Designing an antibody against a Methanocorpusculum thioredoxin domain

A tryptophan sits just ahead of a pair of cysteines in our target, a thioredoxin domain-containing protein from Methanocorpusculum. Around it lie acidic loops and a mix of charged and hydrophobic side chains on helices and strands.

Target sequence: MRIDSDLPAQPTEALPILALDEANFNTFTLQIPALVIDFFTDWCGSCRFFAEIFSDVSLEYPEIQFCICNTEENSRIAAELRIRAVPTLMFIKNGTVVKICNGALSKEEFREDLNSVFRT

The binder is an antibody Fv, made of heavy and light variable domains.

Starting sequences: VH: EVQLQQSGAELVKPGASVKLSCKASGYTFTSYSMHWVKQRPGRGLEWIGRIYPSNGNTKYNEKFKSKATLTVDKPSSTAYMQLSSLTSEDSAVYYCARKASPYSTAKGYWGQGTTLTVSS VL: QAVVTQESALTTSPGETVTLTCRSSTGAVTESNFANWVQEKPDHLFTGLIGGTNKRLPGVPARFSGSLIGNKAALTITGAQTEDEAIYFCALLYDRTWVFGGGTKLTVL

Folding the sequences together gives this model.
Amino acid sequence: MRIDSDLPAQPTEALPILALDEANFNTFTLQIPALVIDFFTDWCGSCRFFAEIFSDVSLEYPEIQFCICNTEENSRIAAELRIRAVPTLMFIKNGTVVKICNGALSKEEFREDLNSVFRT
Amino acid sequence: EVQLQQSGAELVKPGASVKLSCKASGYTFTSYSMHWVKQRPGRGLEWIGRIYPSNGNTKYNEKFKSKATLTVDKPSSTAYMQLSSLTSEDSAVYYCARKASPYSTAKGYWGQGTTLTVSS
Amino acid sequence: QAVVTQESALTTSPGETVTLTCRSSTGAVTESNFANWVQEKPDHLFTGLIGGTNKRLPGVPARFSGSLIGNKAALTITGAQTEDEAIYFCALLYDRTWVFGGGTKLTVL
Repeated sequence: MRIDSDLPAQPTEALPILALDEANFNTFTLQIPALVIDFFTDWCGSCRFFAEIFSDVSLEYPEIQFCICNTEENSRIAAELRIRAVPTLMFIKNGTVVKICNGALSKEEFREDLNSVFRT
Repeated sequence: EVQLQQSGAELVKPGASVKLSCKASGYTFTSYSMHWVKQRPGRGLEWIGRIYPSNGNTKYNEKFKSKATLTVDKPSSTAYMQLSSLTSEDSAVYYCARKASPYSTAKGYWGQGTTLTVSS
Repeated sequence: QAVVTQESALTTSPGETVTLTCRSSTGAVTESNFANWVQEKPDHLFTGLIGGTNKRLPGVPARFSGSLIGNKAALTITGAQTEDEAIYFCALLYDRTWVFGGGTKLTVL
């Protein structure tokens, strides 16, 4: 969903999905109060199916920054965070990792986790 | 606007090496893989390989792994392909191509091509 | 190495539906081959159309669609237009390596 030239979304609409890399990872994950990261690779079939779910669900949670991180393009980050499988979701609240999910989730499972982490 | 501007045509002798360039603009260079493709008349397209600009990691088509070397220069947002030990079989148009989005495997943006002629 | 085969040429007329196919030498084309379709117009003008079998890229007209049909990847143009006259390449992914087909020249008369 992320478009290269997009500016950050306004508060009343869903934020553009943000691509994380070695240059911006620490800045965004430490400063944004609510974000969720989809770690993926280009060759992963389950990642492809989950990407549609991730993108669709992002429209439902304008208060959360949805992020993606390609683990082959960012292998140092993947190694430091011990990302061993894809897709992997990482939920970060106020700069702290609060949940990690291995494997693709259904749309309903993903909503349940987002609500549990960010809306309670 | 995303643009890939390739270097100009090259006329070289057999046995030489050449370094072709692809300057990227309009997007964050390190967030997208860069691919290289060879086109010979009547022979279609051949995928040469790709590089991840963020960490320099490469994957090559077996046919080209002893022929091509892919590199990037992050400060100038430029991808390079060096072709070595040139023969007439290397005469072709060479393209750089960026994937359409971080989640996509499609090569959405293409450079204008660089014509290489290897002639004795 | 795998060989990807396309029709050499197809002819259609404005308003007709035409389907281009992309066959793999290794067996049935599946979602795991992430079929790509690119269009080449005169003067080496390449435009990506479809990735991941059926995902239309932004700005690509809705008349272009991708699918799997039988054992092949397919690009369907529903209601072909004269500007669709071009060469169309497919590419399939095998073990992190892309293999292009030979291209199909589509003539719209």

Binder residues carry H: or L: for their chain, and target residues have no prefix. Numbering is sequential along each chain. Each design is built from, and compared with, the best one so far, called the template. All structures and binding effects here are computed, and none has been measured in a laboratory.

1. What happens with H:Y32K in CDR-H1 and H:Y103I in CDR-H3? The pair is predicted to weaken binding, so the starting antibody remains the template. Two aromatic rings give way to a flexible cation and a branched aliphatic group. Neither antibody is placed reliably on the target, so contacts cannot explain the result.

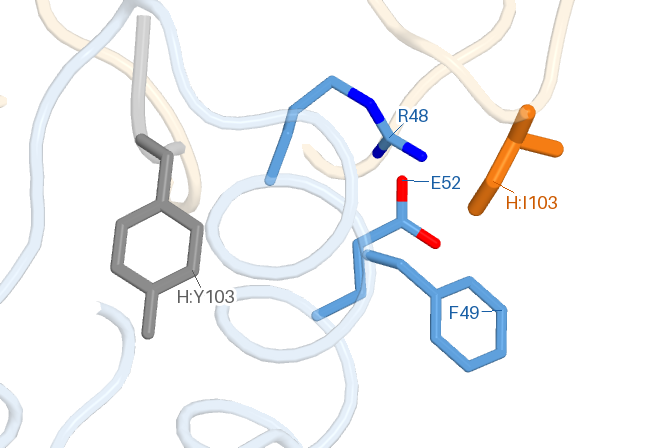
H:Y103I near target R48, F49 and E52, with the old binder laid onto the new pose; in close-ups, old side chains are gray, new ones orange and target residues blue. Each close-up shows one of several predicted models, with close polar atoms joined by dashes; the discussion ignores those that don't recur across predictions.

2. How do H:Y27H and H:S31L fare together in CDR-H1? This design is a poorer predicted binder and is set aside. One ring shrinks while a small polar residue turns bulky and hydrophobic, but the docking is too uncertain to blame either change.

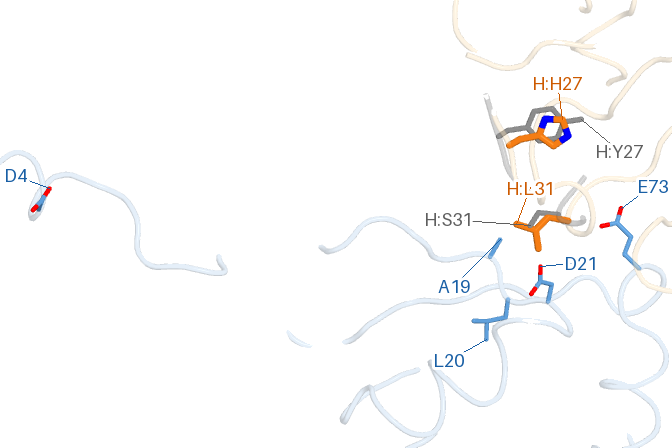
H:S31L and H:Y27H with target A19, L20, D21 and E73.

3. What does H:Y103F do alone? It is predicted to impair binding, and the template keeps its tyrosine. Only a hydroxyl is removed, which suggests that this group matters, although no dependable pose shows its partner.

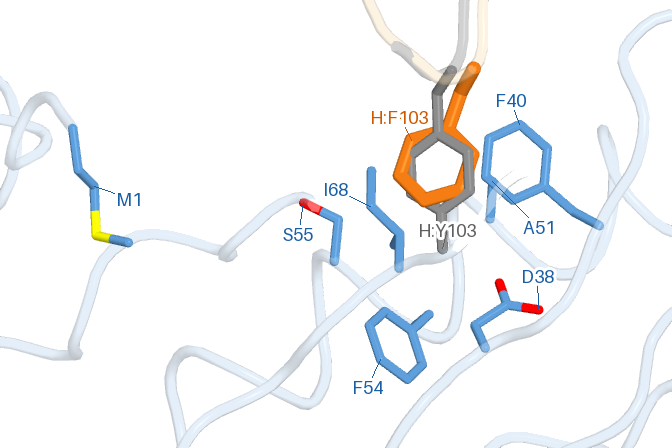
H:Y103F with target D38, F40, A51, F54 and I68.

4. What about L:R96K in CDR-L3? Predicted binding is about the same, and the template stays. Lysine preserves the positive charge and much of the reach of arginine, which may be why little shifts. The binding geometry is still unresolved.

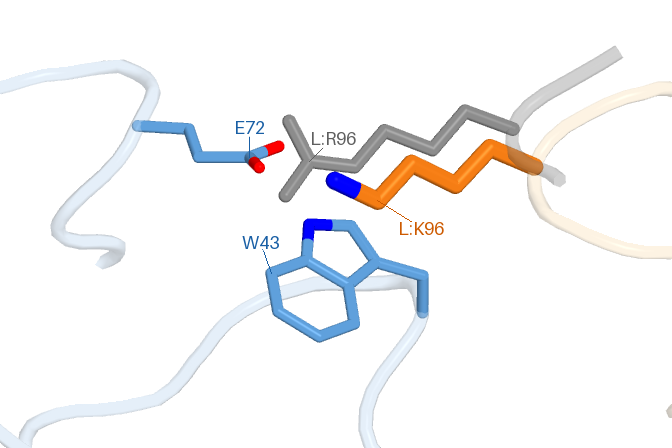
L:R96K with target W43 and E72.

5. What comes of combining H:Y27N with H:Y103F? The combination is predicted to weaken binding and is dropped. H:Y103F was already unfavorable alone, so we learn little about replacing the CDR-H1 ring with a small amide, and there are no trustworthy contacts to consult.

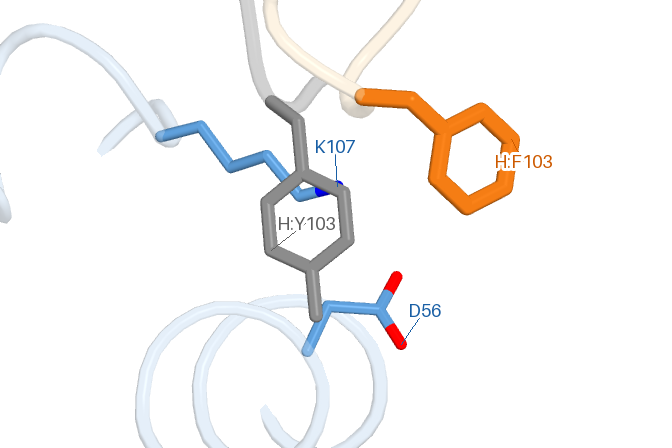
H:Y103F near target D56 and K107, with the old binder laid onto the new pose.

6. How does the antibody respond to H:Y52E in CDR-H2 and L:G52V in CDR-L2? It becomes a poorer predicted binder, so neither is kept. Glutamate might be repelled by the acidic loops, and valine might strain a backbone that held glycine. Without a settled pose, both ideas are guesses.

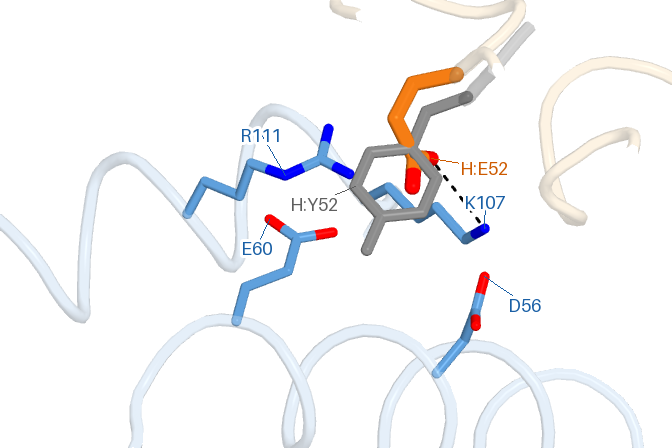
H:Y52E near target D56, E60, K107 and R111, with the old binder laid onto the new pose.

7. What if CDR-L3 takes L:L93R and L:R96L? The swap is predicted to impair binding and is discarded. The loop's composition and net charge are unchanged, so where each side chain sits seems to matter, though the modelled contacts are too uncertain to say why.

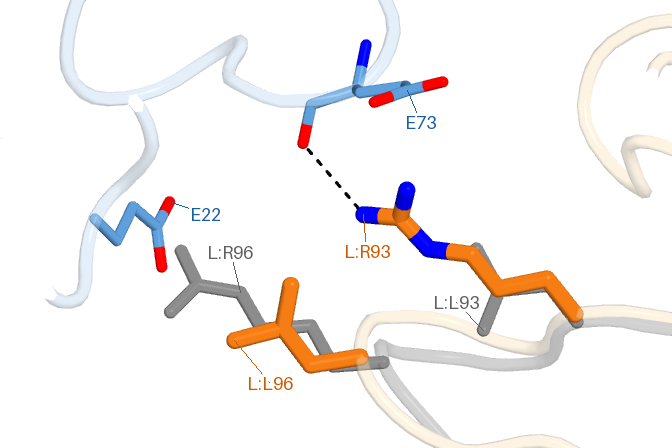
L:L93R and L:R96L near target E22 and E73, with the old binder laid onto the new pose.

8. Where does pairing H:Y103F with L:L93F lead? The result is a poorer predicted binder, and the template holds. A larger hydrophobic group in CDR-L3 does not make up for the missing tyrosine hydroxyl. Its own effect is unclear, as is the antibody's placement.

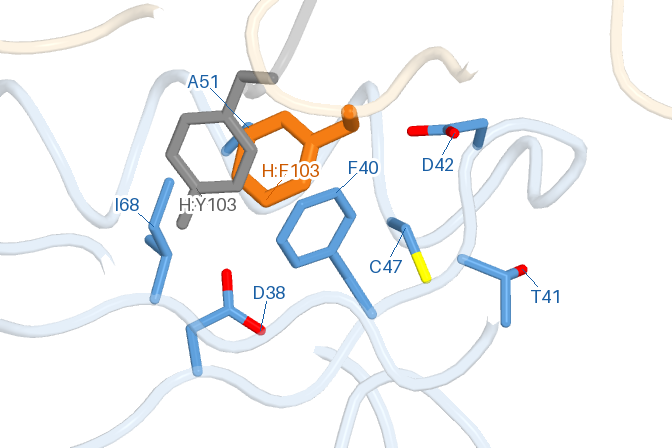
H:Y103F with target D38, F40, A51 and I68.

9. What is the effect of H:N55Y in CDR-H2? This change is predicted to weaken binding and is left behind. A compact amide becomes a large ring that may be hard to accommodate, but no reliable pose confirms a clash.

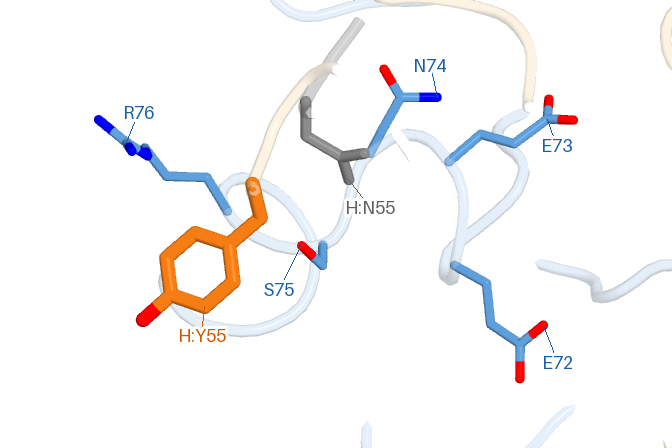
H:N55Y with target E72, E73, N74 and S75.

10. And L:R96G? Removing the side chain is predicted to impair binding, so arginine stays. Since lysine was tolerated, the position may prefer a long, positively charged residue. That inference comes from the outcomes alone, with the docking still uncertain.

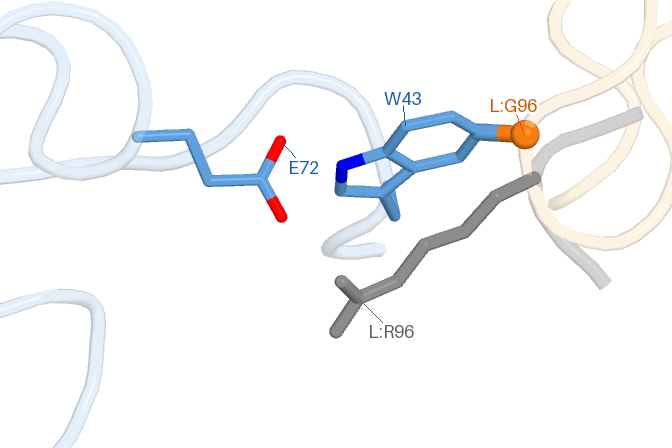
L:R96G with target W43 and E72.

11. How does H:N55R compare with the template? It is a poorer predicted binder and is not adopted. No firm contacts are available, but tyrosine and arginine both fare worse than asparagine, hinting that this spot favors a small polar side chain.

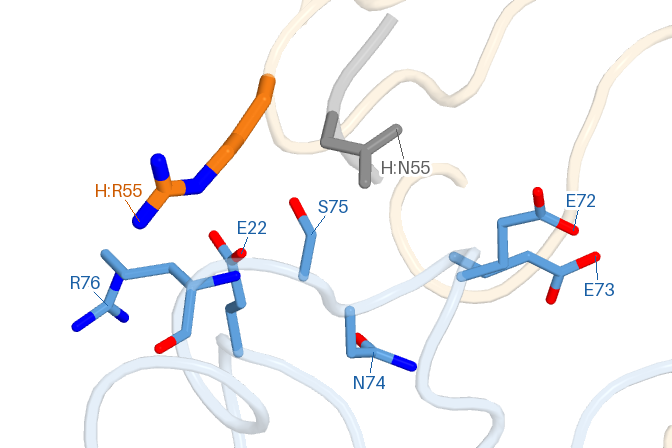
H:N55R with target E72, E73, N74 and S75.

12. What does H:T30R do in CDR-H1? It is predicted to improve binding, and this design becomes the template. With threonine there was no credible pose; now there is one, with H:R30 lying against target D21 and forming a salt bridge to it. The long cationic side chain plausibly anchors the antibody on this acidic loop.

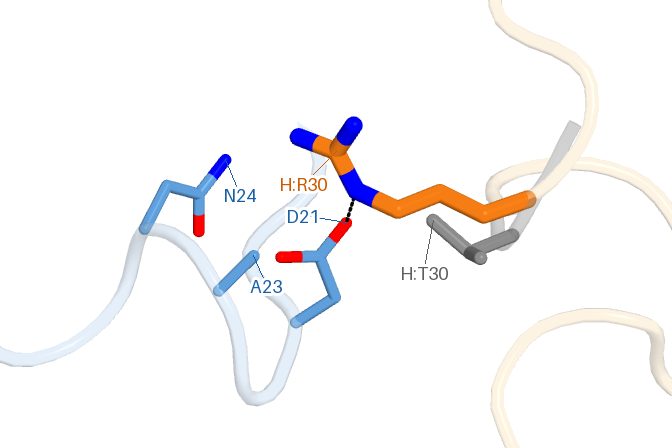
H:T30R with target D21, A23 and N24.

13. What follows from H:Y52F in CDR-H2? The change is predicted to strengthen binding and joins the template. Tyrosine hydrogen-bonded to target D42 and rested against E72 and E73. Phenylalanine gives up that bond and sits against D21 and E73, while H:N57 gains a hydrogen bond to S75. Losing the hydroxyl may free the loop to settle into a better fit.

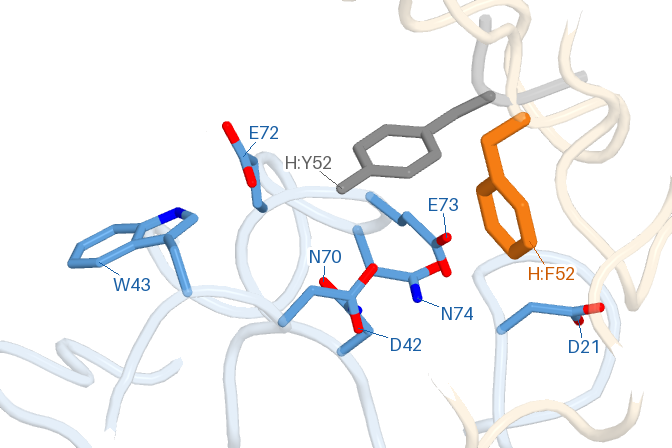
H:Y52F with target D21, D42, E72, E73 and N74.

14. What do H:S31T in CDR-H1 and L:Y94I in CDR-L3 do together? They give a better predicted binder, and both are carried forward. Their own contacts do not explain it: H:T31 only grazes target D21, as serine did, and neither residue at L:94 keeps a lasting hold on the target. H:S54 does gain a hydrogen bond to D21, so the benefit may be indirect. It cannot be assigned to either change.

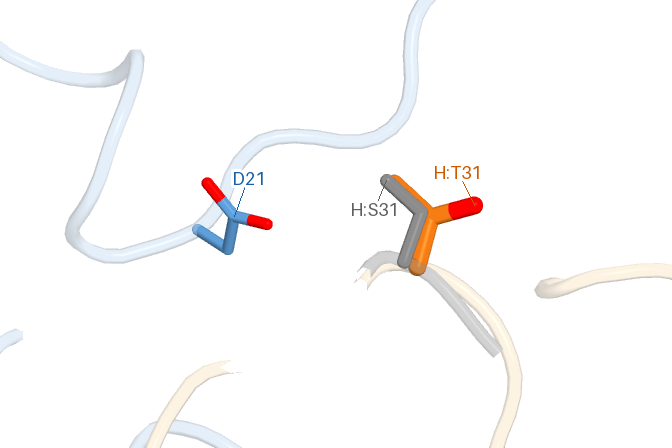
H:S31T with target D21.

15. How do H:K59R in CDR-H2 and H:T105S in CDR-H3 turn out? The pair is predicted to improve binding, giving a new template. Lysine only brushed target E72, whereas arginine, with its longer reach and broad charged tip, forms a salt bridge there. H:S105 lies against D42 just as threonine did, and L:E31 newly touches F49. The salt bridge is a likely contributor, but neither change was tried alone.

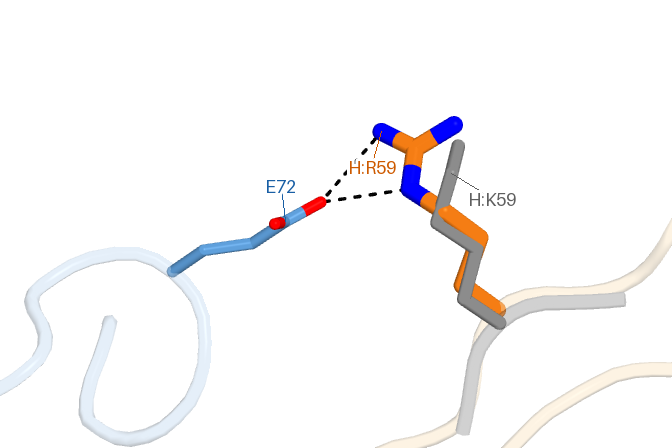
H:K59R with target E72.

16. What does H:Y103I do on this template? It is predicted to weaken binding greatly, so tyrosine stays. H:Y103 hydrogen-bonds to target D38 and nestles among D38, F40 and I68 on the strands and A51 and F54 on a helix. Isoleucine keeps F40 and I68 and picks up M1 and I3, but loses the hydrogen bond and the helix contacts. Elsewhere, H:R30 stops packing against D21, and L:K55 moves away from the like-charged R48, a relief that evidently does not compensate. Together with the phenylalanine result, this suggests that the site wants both the ring and its hydroxyl.

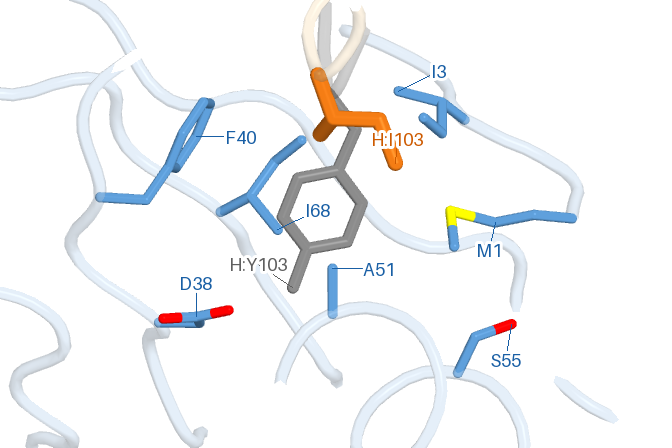
H:Y103I with target M1, I3, D38, F40, A51 and I68.

The best antibody overall is design 15, which carries H:T30R, H:S31T, H:Y52F, H:K59R, H:T105S and L:Y94I. It is a far better predicted binder than the start, and its interface is modelled with confidence.

Final sequences: VH: EVQLQQSGAELVKPGASVKLSCKASGYTFRTYSMHWVKQRPGRGLEWIGRIFPSNGNTRYNEKFKSKATLTVDKPSSTAYMQLSSLTSEDSAVYYCARKASPYSSAKGYWGQGTTLTVSS VL: QAVVTQESALTTSPGETVTLTCRSSTGAVTESNFANWVQEKPDHLFTGLIGGTNKRLPGVPARFSGSLIGNKAALTITGAQTEDEAIYFCALLIDRTWVFGGGTKLTVL

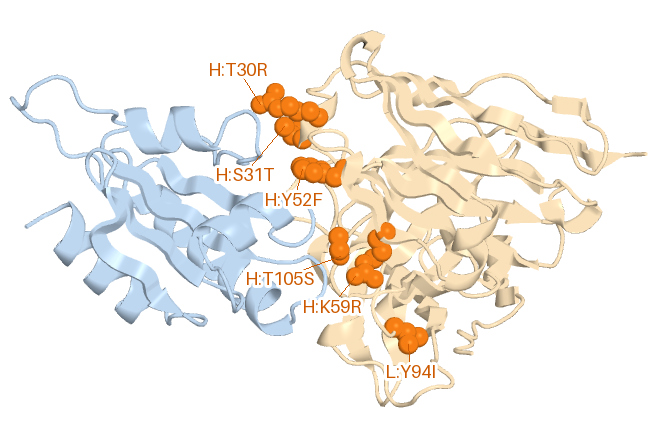
The final complex, with the target in pale blue, the binder in pale orange and side chains that differ from the start as orange spheres.

So what does this target want? The predictions favor tyrosine at H:103, with a ring for the hydrophobic patch around target F40 and a hydroxyl for D38. They also favor well-placed positive charges on the acidic loops: H:R30 at D21, H:R59 at E72, and the original H:K99 at D42 and E73. Between these, H:F52 supplies a plain aromatic ring, while small polar residues make hydrogen bonds: H:S54 to D21, H:S33 to E73, and H:N55 and H:N57 to the E73 backbone.

In the final model, the light chain covers target W43 with L:F34, L:L93 and L:R96, where lysine was tolerated on the starting antibody. It also meets the neighboring helix with opposite charges, L:E31 at R48 and L:K55 at E52, though neither position was varied.

The predictions argue most strongly against isoleucine at H:103. With less structural support, they also disfavor phenylalanine there, large side chains at H:55, glycine at L:96, and exchanging the leucine and arginine of CDR-L3. Positive charge appears to help where it can reach an acidic partner, and adding it elsewhere brings no automatic gain.